# Reading an Antibody Interface, One Mutation at a Time

The target is a UPF0033 domain-containing protein from Methanosarcinales.

Target sequence: MIEVFGDTLKYHKRPLYFIMECLDARGLTCPIPLFYVKQRIEGMESGSLLEVFADDEKAKKTIPRWCGMHSHEVLEIVELGECFKILIRKS

Starting antibody, heavy-chain and light-chain variable domains: VH: QVQLQESGAEVMKPGASVKISCKATGYSLTDNVLEWMKQRPGGGLEYIGEIDPKKGKIYYNEKFKGKATFTADTSSNTAYMQLSSLTSEDSAVYYCARVDRAERYWGQGTTLTVSS VL: DIELTQSPATLSVTPGDSVSLSCRASQSVSYYLHWYQQKSHEPPRLLIKYASTRMSGIPSRFSGSGSGTDFTLSINSVETEDFGMYFCGQFQDTPVTFGGGTKLEIK

Computed backbone of the complex, before any changes:
């Protein structure tokens, strides 16, 4: 079970400052998840991490593709049952 | 210049309480979470907990519940940690640290010695 | 709590040597592991964030690698100012935990 944004999705208990490193794009369809990833990364420091939660299978391809085009590193993609997490390092 | 200035070294007797201060300059204490750390001589770091002065949220490491108490005074831009019922196990250097994402900006440390 | 085990406890080296310091976690911390340097009577200094991202102002001879449970800090051609203690810390789960440290000392 994960408790992310007040639902049952299992999630690690993080330090108080950590919550701003997550983007919940579940329930959104292409191109919206990628749009929010772009917007969030624009405001991040180089080398920082972003956790993206999504459930549109197209986003599983388009987000990593966009990251590769802009030299952002996709560190992992984790299946979480009804959704997935993409971990991104901003270049 | 962002700085955290901790109160000076303390020598205390067992059973006493001490209050360590951590004054922020160059930024508002409410801008970031503040962490407290313990380091015994020759040892590694122990996380005591953290306080979010903006939201009023506090987290204590289970090991330090009942030992440590955090407060913050935003008007003086100063955070405090009180350690109660002191024993020789509490002898250590105590750091406050401003947390900005992954970065920690540490105070200079407060040395606490608990002896008879 | 997630335990971090650092090895070796002590490294005795001559300036110019290259070294690797190990940090192993009792369970996965993904990439949420940082490396710190601490000199005598000073607070820790963040060297590497998120396993491999070198902080601004840190010499390029420092590099970090690894993910999950097995992490390495490498120092290529140790300089005299590098002697001191090195700690890893994980921020995947609360409580935040640190390794016991590796002392890098002059031979």
């Amino acid at each position: 079970m994960i408790e992310v944004f007040g639902d049952t999705l299992k999630y690690h208990k993080r330090p108080l400052y950590f919550i701003m490193e997550c983007l919940d794009a579940r329930g959104l369809t292409c191109p919206i998840p990628l749009f929010y990833v772009k917007q969030r990364i624009e405001g991040m420091e180089s080398g920082s991490l972003l956790e993206v939660f999504a459930d549109d299978e197209k986003a599983k391809k388009t987000i990593p593709r966009w990251c590769g085009m802009h030299s952002h590193e996709v560190l992992e993609i984790v299946e979480l049952g009804e959704c997935f997490k993409i971990l991104i390092r901003k270049s | 210049q962002v700085q955290l200035q901790e109160s000076g070294a303390e020598v205390m007797k067992p059973g006493a309480s001490v209050k360590i201060s951590c004054k922020a300059t160059g930024y508002s204490l409410t801008d970031n979470v503040l962490e407290w750390m313990k380091q015994r001589p020759g040892g590694g770091l122990e996380y005591i907990g953290e306080i979010d002065p903006k939201k009023g949220k506090i987290y204590y490491n289970e090991k330090f519940k009942g030992k440590a108490t955090f407060t913050a005074d935003t008007s003086s831009n100063t955070a405090y940690m009180q350690l109660s019922s002191l024993t020789s196990e509490d002898s250590a250097v105590y750091y406050c640290a401003r947390v900005d994402r992954a970065e920690r900006y540490w105070g200079q440390g407060t040395t606490l010695t608990v002896s008879s | 709590d997630i335990e971090l085990t650092q090895s070796p406890a002590t490294l005795s080296v001559t300036p110019g040597d290259s070294v690797s310091l190990s940090c192993r976690a009792s369970q996965s911390v993904s990439y949420y592991l940082h490396w710190y340097q601490q000199k005598s009577h000073e607070p820790p200094r963040l060297l590497i964030k998120y396993a491999s991202t070198r902080m601004s102002g840190i010499p390029s001879r420092f590099s970090g690698s690894g993910s999950g449970t097995d992490f390495t800090l490498s120092i290529n051609s140790v300089e005299t100012e590098d002697f001191g203690m090195y700690f890893c810390g994980q921020f995947q789960d609360t409580p935040v935990t640190f390794g016991g440290g590796t002392k890098l000392e002059i031979k």

Structures and outcomes alike are computed, not measured: each mutation's effect is inferred from how favorably a structure prediction model rates the interface. Residues are numbered sequentially along each chain.

## Round 1: light-chain Y50V

Light-chain Y50 sits in CDR-L2. Its ring lies against the target's S48 and L49, and its backbone hydrogen-bonds to the target's R89. The mutation puts a small, greasy valine there. Tell me whether Y50V leaves the antibody binding the target better or worse than the template, which for now is the starting design.

Result: Much worse, by prediction, so the template stays as it is. The model no longer settles on a reliable placement for V50, so there are no new contacts to read. A likely reason is that valine has neither the aromatic ring nor the hydroxyl of tyrosine.

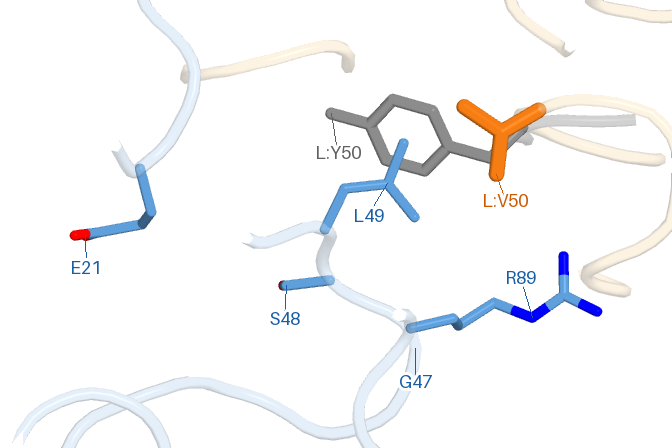
Close-up of light-chain Y50V, with the old side chain in gray, the new one in orange and the target's E21, G47, S48, L49 and R89 in blue. Here and below, any dashes link polar atoms that lie close in one sampled model; the description keeps to bonds found in a majority of the models.

## Round 2: light-chain Y31H, F91N and D93E

Three light-chain mutations arrive together. In CDR-L1, Y31 lies against the target's L75 and L87. In CDR-L3, F91 makes only glancing contact with the target's R14, P15, Y17 and F18, while D93 leans on the target's H12. Suppose I'm deciding whether to order this triple variant. Does it bind better or worse than the template?

Result: Better, as predicted, and the triple mutant becomes the new template. H31 keeps both leucine contacts, N91 now hydrogen-bonds to the target's Y17, and E93 only grazes H12, K13 and P15. Elsewhere, heavy-chain R101 comes to rest against the target's E21, and light-chain Y50 hydrogen-bonds to that same E21. The polar asparagine plausibly helps by reaching Y17, but the three mutations are not separated, so none earns the credit alone.

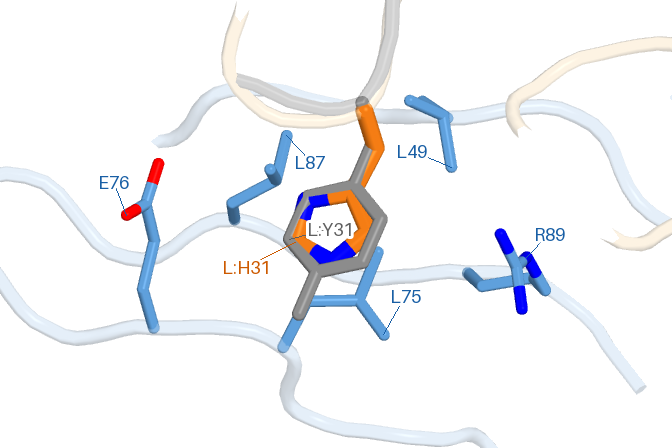
Close-up of light-chain Y31H, with the target's L49, L75, E76, L87 and R89.

## Round 3: light-chain Y50E

Back to light-chain position 50. In the new template, Y50 hydrogen-bonds to the target's E21, lies against S48 and L49, and keeps its backbone bond to R89. Now it becomes a glutamate. Tighter or looser binding after Y50E?

Result: Much looser, the model predicts, and the template is kept. No dependable placement emerges for E50. Glutamate is negatively charged and so is the target's E21 close by, so repulsion probably adds to the loss of the ring.

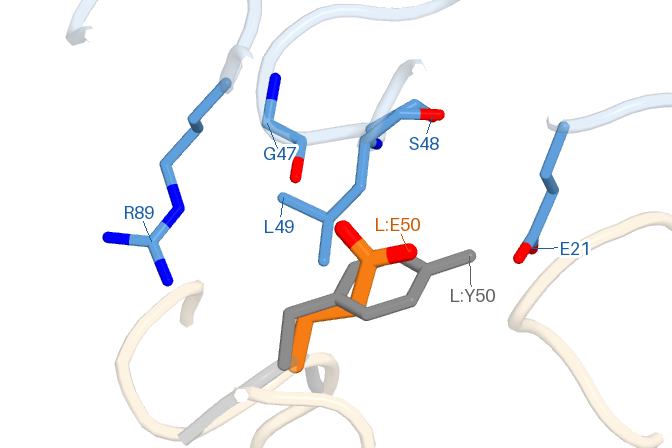
Close-up of light-chain Y50E laid onto the earlier design's pose, with the target's E21, G47, S48, L49 and R89.

## Round 4: heavy-chain R101S, light-chain Q92Y and E93D

Heavy-chain R101, in CDR-H3, hydrogen-bonds to the backbone of the target's M20 and lies along M20 and E21. In CDR-L3, light-chain Q92 touches the target's H12, and E93 skims H12, K13 and P15. All three change at once. Is binding gained or reduced?

Result: Reduced, in the prediction, so the template holds. The new contacts look respectable: S101 hydrogen-bonds to the target's E21, Y92 bonds to H12 and R14, and D93 bonds to the backbone of K13. One hydrogen bond is lost, between light-chain S30 and the target's E76. Contacts alone don't explain the drop. Serine does lack arginine's positive charge beside acidic E21, which may matter, but the bundle cannot prove it.

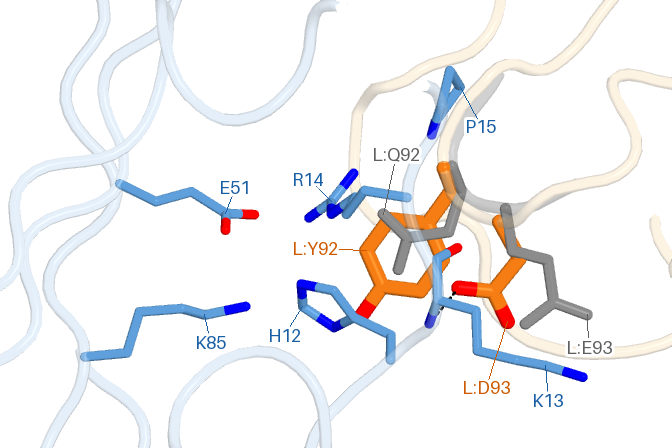
Close-up of light-chain Q92Y and E93D, with the target's H12, K13, R14, P15, E51 and K85.

## Round 5: heavy-chain I58M, light-chain E93H and T94E

Heavy-chain I58, in CDR-H2, just brushes the target's L16. Light-chain E93 skims H12, K13 and P15. Its neighbor T94 pairs backbone to backbone with the target's K13 and rests on P15. Is this triple something I'd regret ordering, binding-wise?

Result: Probably; predicted binding gets much worse, and the template is unchanged. M58 and H93 hold no lasting contact with the target, E94 merely skims K13, R14 and P15, and the whole pose shifts. Losing the backbone pairing with K13 is a plausible part of the damage, though which mutation starts it stays open.

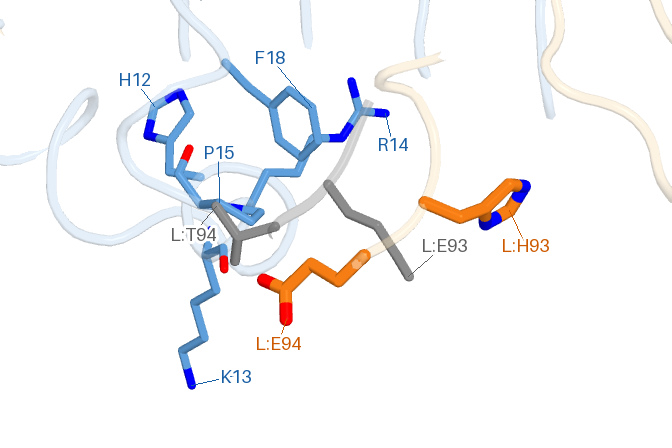
Close-up of light-chain T94E and E93H, with the target's H12, K13, R14, P15 and F18.

## Round 6: light-chain Y50I

Light-chain Y50 again, with its hydrogen bond to the target's E21, its contacts with S48 and L49, and its backbone bond to R89. Isoleucine is bulkier than valine and carries no charge. Tell me whether Y50I leaves the antibody better or worse than the template.

Result: Much worse, on the model's reckoning, and the template remains. I50 keeps the contact with L49 and the backbone bond to R89, but the E21 hydrogen bond and the S48 contact vanish. Heavy-chain R101 also leaves E21. An aliphatic side chain cannot hydrogen-bond, which probably explains part of the loss.

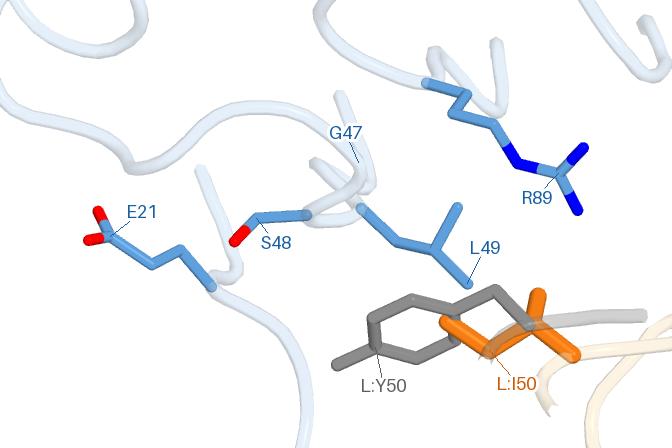
Close-up of light-chain Y50I, with the target's E21, G47, S48, L49 and R89.

## Round 7: heavy-chain R101Q

Heavy-chain R101 now changes by itself. It hydrogen-bonds to the backbone of the target's M20 and lies along M20 and E21. Glutamine is still polar, but it is shorter and uncharged. Would you order R101Q, expecting it to bind better or worse than the template?

Result: Worse, by prediction, and the template carries on. Q101 only grazes the target's Y17 and I19. The likely reason is the missing positive charge, which suits a spot beside the acidic E21.

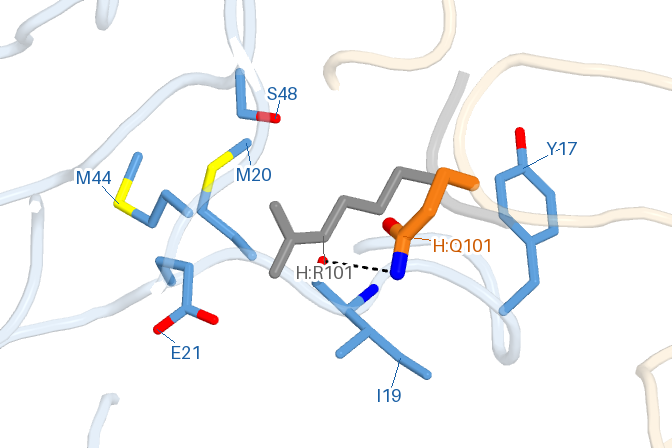
Close-up of heavy-chain R101Q, with the target's Y17, I19, M20, E21, M44 and S48.

## Round 8: heavy-chain A102S

Next door in CDR-H3, heavy-chain A102 has no lasting contact with the target. Serine adds a single hydroxyl group. Tighter or looser binding after A102S?

Result: Tighter, the model predicts, and A102S joins the template. S102 hydrogen-bonds to the target's E21 through both its side chain and its backbone, and heavy-chain E35 gains a hydrogen bond to the target's Y17. A small hydroxyl beside an acidic residue is a natural hydrogen-bonding partner, which is the likely source of the gain.

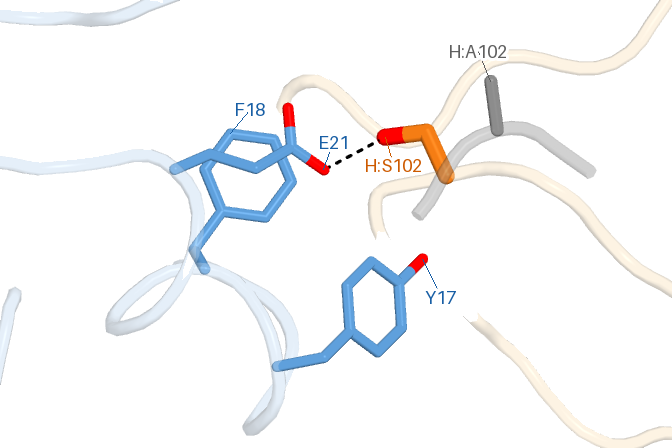
Close-up of heavy-chain A102S, with the target's Y17, F18 and E21.

## Round 9: heavy-chain E103N, light-chain N91I and T94Y

Heavy-chain E103, in CDR-H3, sits near the target's E45, negative facing negative. Light-chain N91 hydrogen-bonds to the target's Y17. Light-chain T94 pairs with K13 along the backbone, adds a side-chain bond to K13's backbone, and rests on P15. Is binding gained or reduced when all three change?

Result: Reduced, as computed, so the template stands. N103 only skims E45. I91 trades its hydrogen bond for contact with F18. Y94 keeps the backbone pairing, touches R14 and P15, and bonds to L16's backbone. Meanwhile heavy-chain V33 loses L16, and R101 leaves E21 for E45. Isoleucine's inability to hydrogen-bond to Y17 may contribute, but the three effects are not separated.

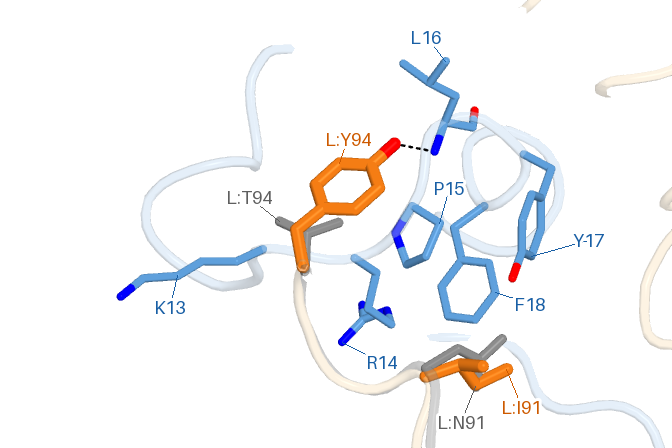
Close-up of light-chain T94Y and N91I, with the target's K13, R14, P15, L16, Y17 and F18.

## Round 10: heavy-chain E35D

Heavy-chain E35, in CDR-H1, hydrogen-bonds to the target's Y17. Aspartate has the same charge on a shorter side chain. Is E35D something I'd regret ordering, binding-wise?

Result: Probably, since predicted binding falls steeply; the template is retained. D35 only brushes Y17, and S102 loses both hydrogen bonds to E21. Because the charge is unchanged, the shorter reach is the likely culprit.

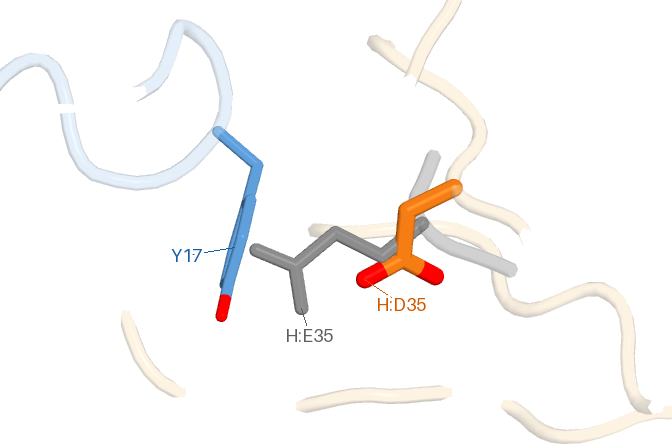
Close-up of heavy-chain E35D, with the target's Y17.

## Round 11: heavy-chain R101A

In the present template, heavy-chain R101 lies against the target's E21. Alanine cuts the side chain to a stub. Tell me whether R101A leaves the antibody better or worse than the template.

Result: Much worse, in the model's view, and the template persists. A101 just skims Y17 and E21. E35's bond to Y17 and S102's backbone bond to E21 disappear too. Alanine offers neither length nor positive charge near E21, which fits the drop.

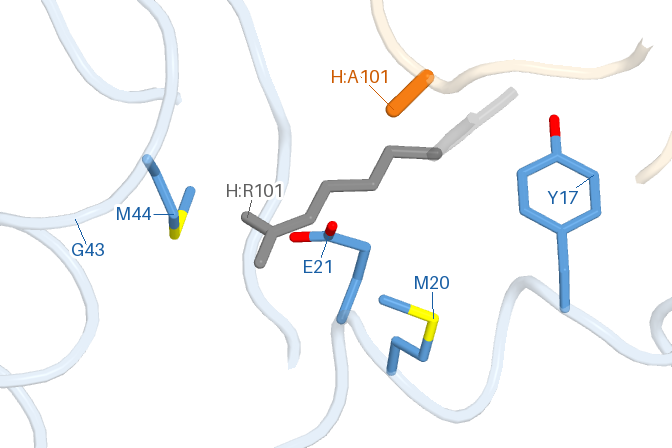
Close-up of heavy-chain R101A, with the target's Y17, M20, E21, G43 and M44.

## Round 12: heavy-chain E50F and V99W, light-chain Y50M

Heavy-chain E50, in CDR-H2, touches the target's P15, L16 and Y17, and its side chain hydrogen-bonds to L16's backbone. Heavy-chain V99, in CDR-H3, rests on Y17. Light-chain Y50 has its familiar contacts with E21, S48, L49 and R89. If I'm deciding whether to order this triple, does it bind better or worse than the template?

Result: Far worse, by prediction; the template stays put. None of the three new residues gets a placement worth trusting. Phenylalanine and methionine cannot replace the side-chain hydrogen bonds of E50 and Y50, a probable factor, but blame cannot be divided among the three.

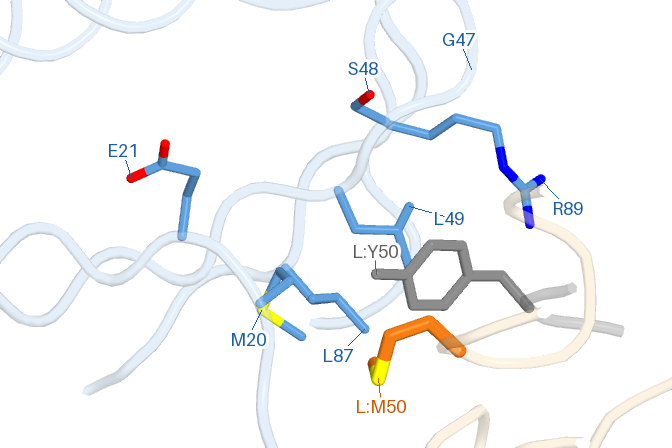
Close-up of light-chain Y50M, with the target's M20, E21, G47, S48, L49, L87 and R89.

## Round 13: light-chain H31Y, M55A and N91F

Light-chain H31 lies against the target's L75, M55 in CDR-L2 has no steady contact, and N91 hydrogen-bonds to Y17. Two of these mutations restore residues from the starting design. Tighter or looser?

Result: Much looser, the model expects, and the template is not replaced. Y31 touches both L75 and L87, F91 rests on Y17 and F18, and A55 still touches nothing. R101 forms a salt bridge with the target's E45 but leaves E21, while E35 loses its bond to Y17. Phenylalanine cannot hydrogen-bond through its side chain, a plausible but unisolated cause.

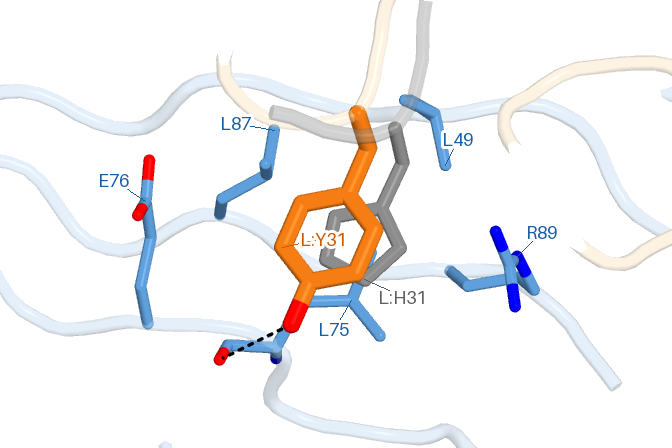
Close-up of light-chain H31Y, with the target's L49, L75, E76, L87 and R89.

## Round 14: heavy-chain E50I

Heavy-chain E50 now changes alone, with its contacts to P15, L16 and Y17 and its bond to L16's backbone at stake. Is binding gained or reduced with E50I?

Result: Sharply reduced, as predicted, so the template continues. I50 touches only Y17, the pose shifts, and neighbors V33 and K57 lose L16. Isoleucine cannot make the hydrogen bond to L16, the likeliest reason.

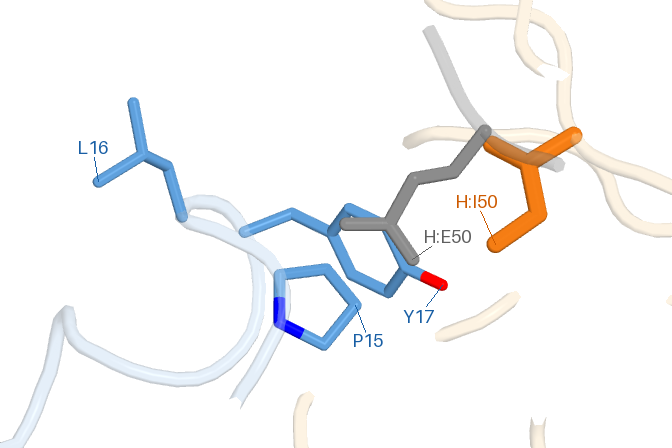
Close-up of heavy-chain E50I, with the target's P15, L16 and Y17.

## Round 15: light-chain T94I

Light-chain T94 pairs with K13 along the backbone, bonds to K13's backbone through its side chain, and rests on P15. Isoleucine gives up the hydroxyl for more greasy surface. Is T94I something I'd regret ordering?

Result: No; it is predicted to improve binding, and it enters the template. I94 keeps the backbone pairing and lies against K13, R14 and P15. The broader nonpolar contact probably outweighs the lost side-chain hydrogen bond.

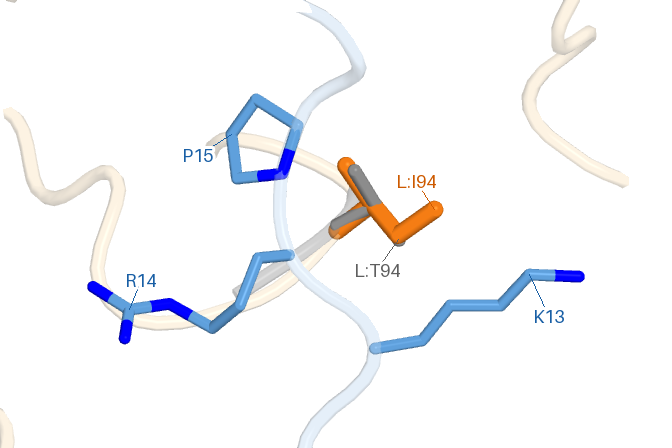
Close-up of light-chain T94I, with the target's K13, R14 and P15.

## The best design

The best design carries light-chain Y31H, F91N, D93E and T94I, plus heavy-chain A102S. It is predicted to bind far better than the starting antibody.

Best design, both chains: VH: QVQLQESGAEVMKPGASVKISCKATGYSLTDNVLEWMKQRPGGGLEYIGEIDPKKGKIYYNEKFKGKATFTADTSSNTAYMQLSSLTSEDSAVYYCARVDRSERYWGQGTTLTVSS VL: DIELTQSPATLSVTPGDSVSLSCRASQSVSHYLHWYQQKSHEPPRLLIKYASTRMSGIPSRFSGSGSGTDFTLSINSVETEDFGMYFCGQNQEIPVTFGGGTKLEIK

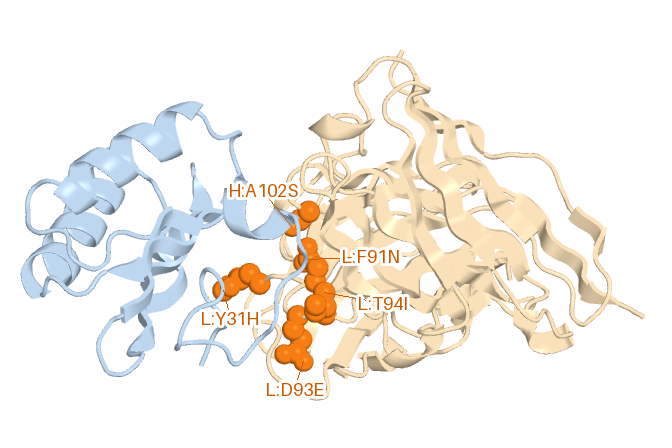
The whole final complex, with the target in pale blue, the antibody in pale orange, and the side chains that differ from the start as orange spheres.

## What this target wants from a binder

The predictions favor keeping light-chain Y50: an aromatic side chain with a hydroxyl, set among the target's E21, S48, L49 and R89. Valine, glutamate and isoleucine each fail badly there alone, and methionine fails within a bundle.

Around E21, they favor a long, positive R101 and a small hydroxyl at S102 on the heavy chain. Glutamine and alanine both hurt at 101. Around L16 and Y17, they favor heavy-chain glutamates at 50 and 35: isoleucine at 50 loses the hydrogen bond, and even aspartate at 35 falls short.

At light-chain 94, beside K13, R14 and P15, isoleucine is favored over threonine. Glutamate and tyrosine appear there only in losing bundles, so their own effects remain uncertain. Asparagine at light-chain 91 looks useful for its bond to Y17, yet it was never tested alone, and neither were the changes at 31 and 93.

What to avoid, then, is negative charge at light-chain 50, greasy replacements for the hydrogen-bonding residues at light-chain 50 and heavy-chain 50, and loss of the positive charge facing E21.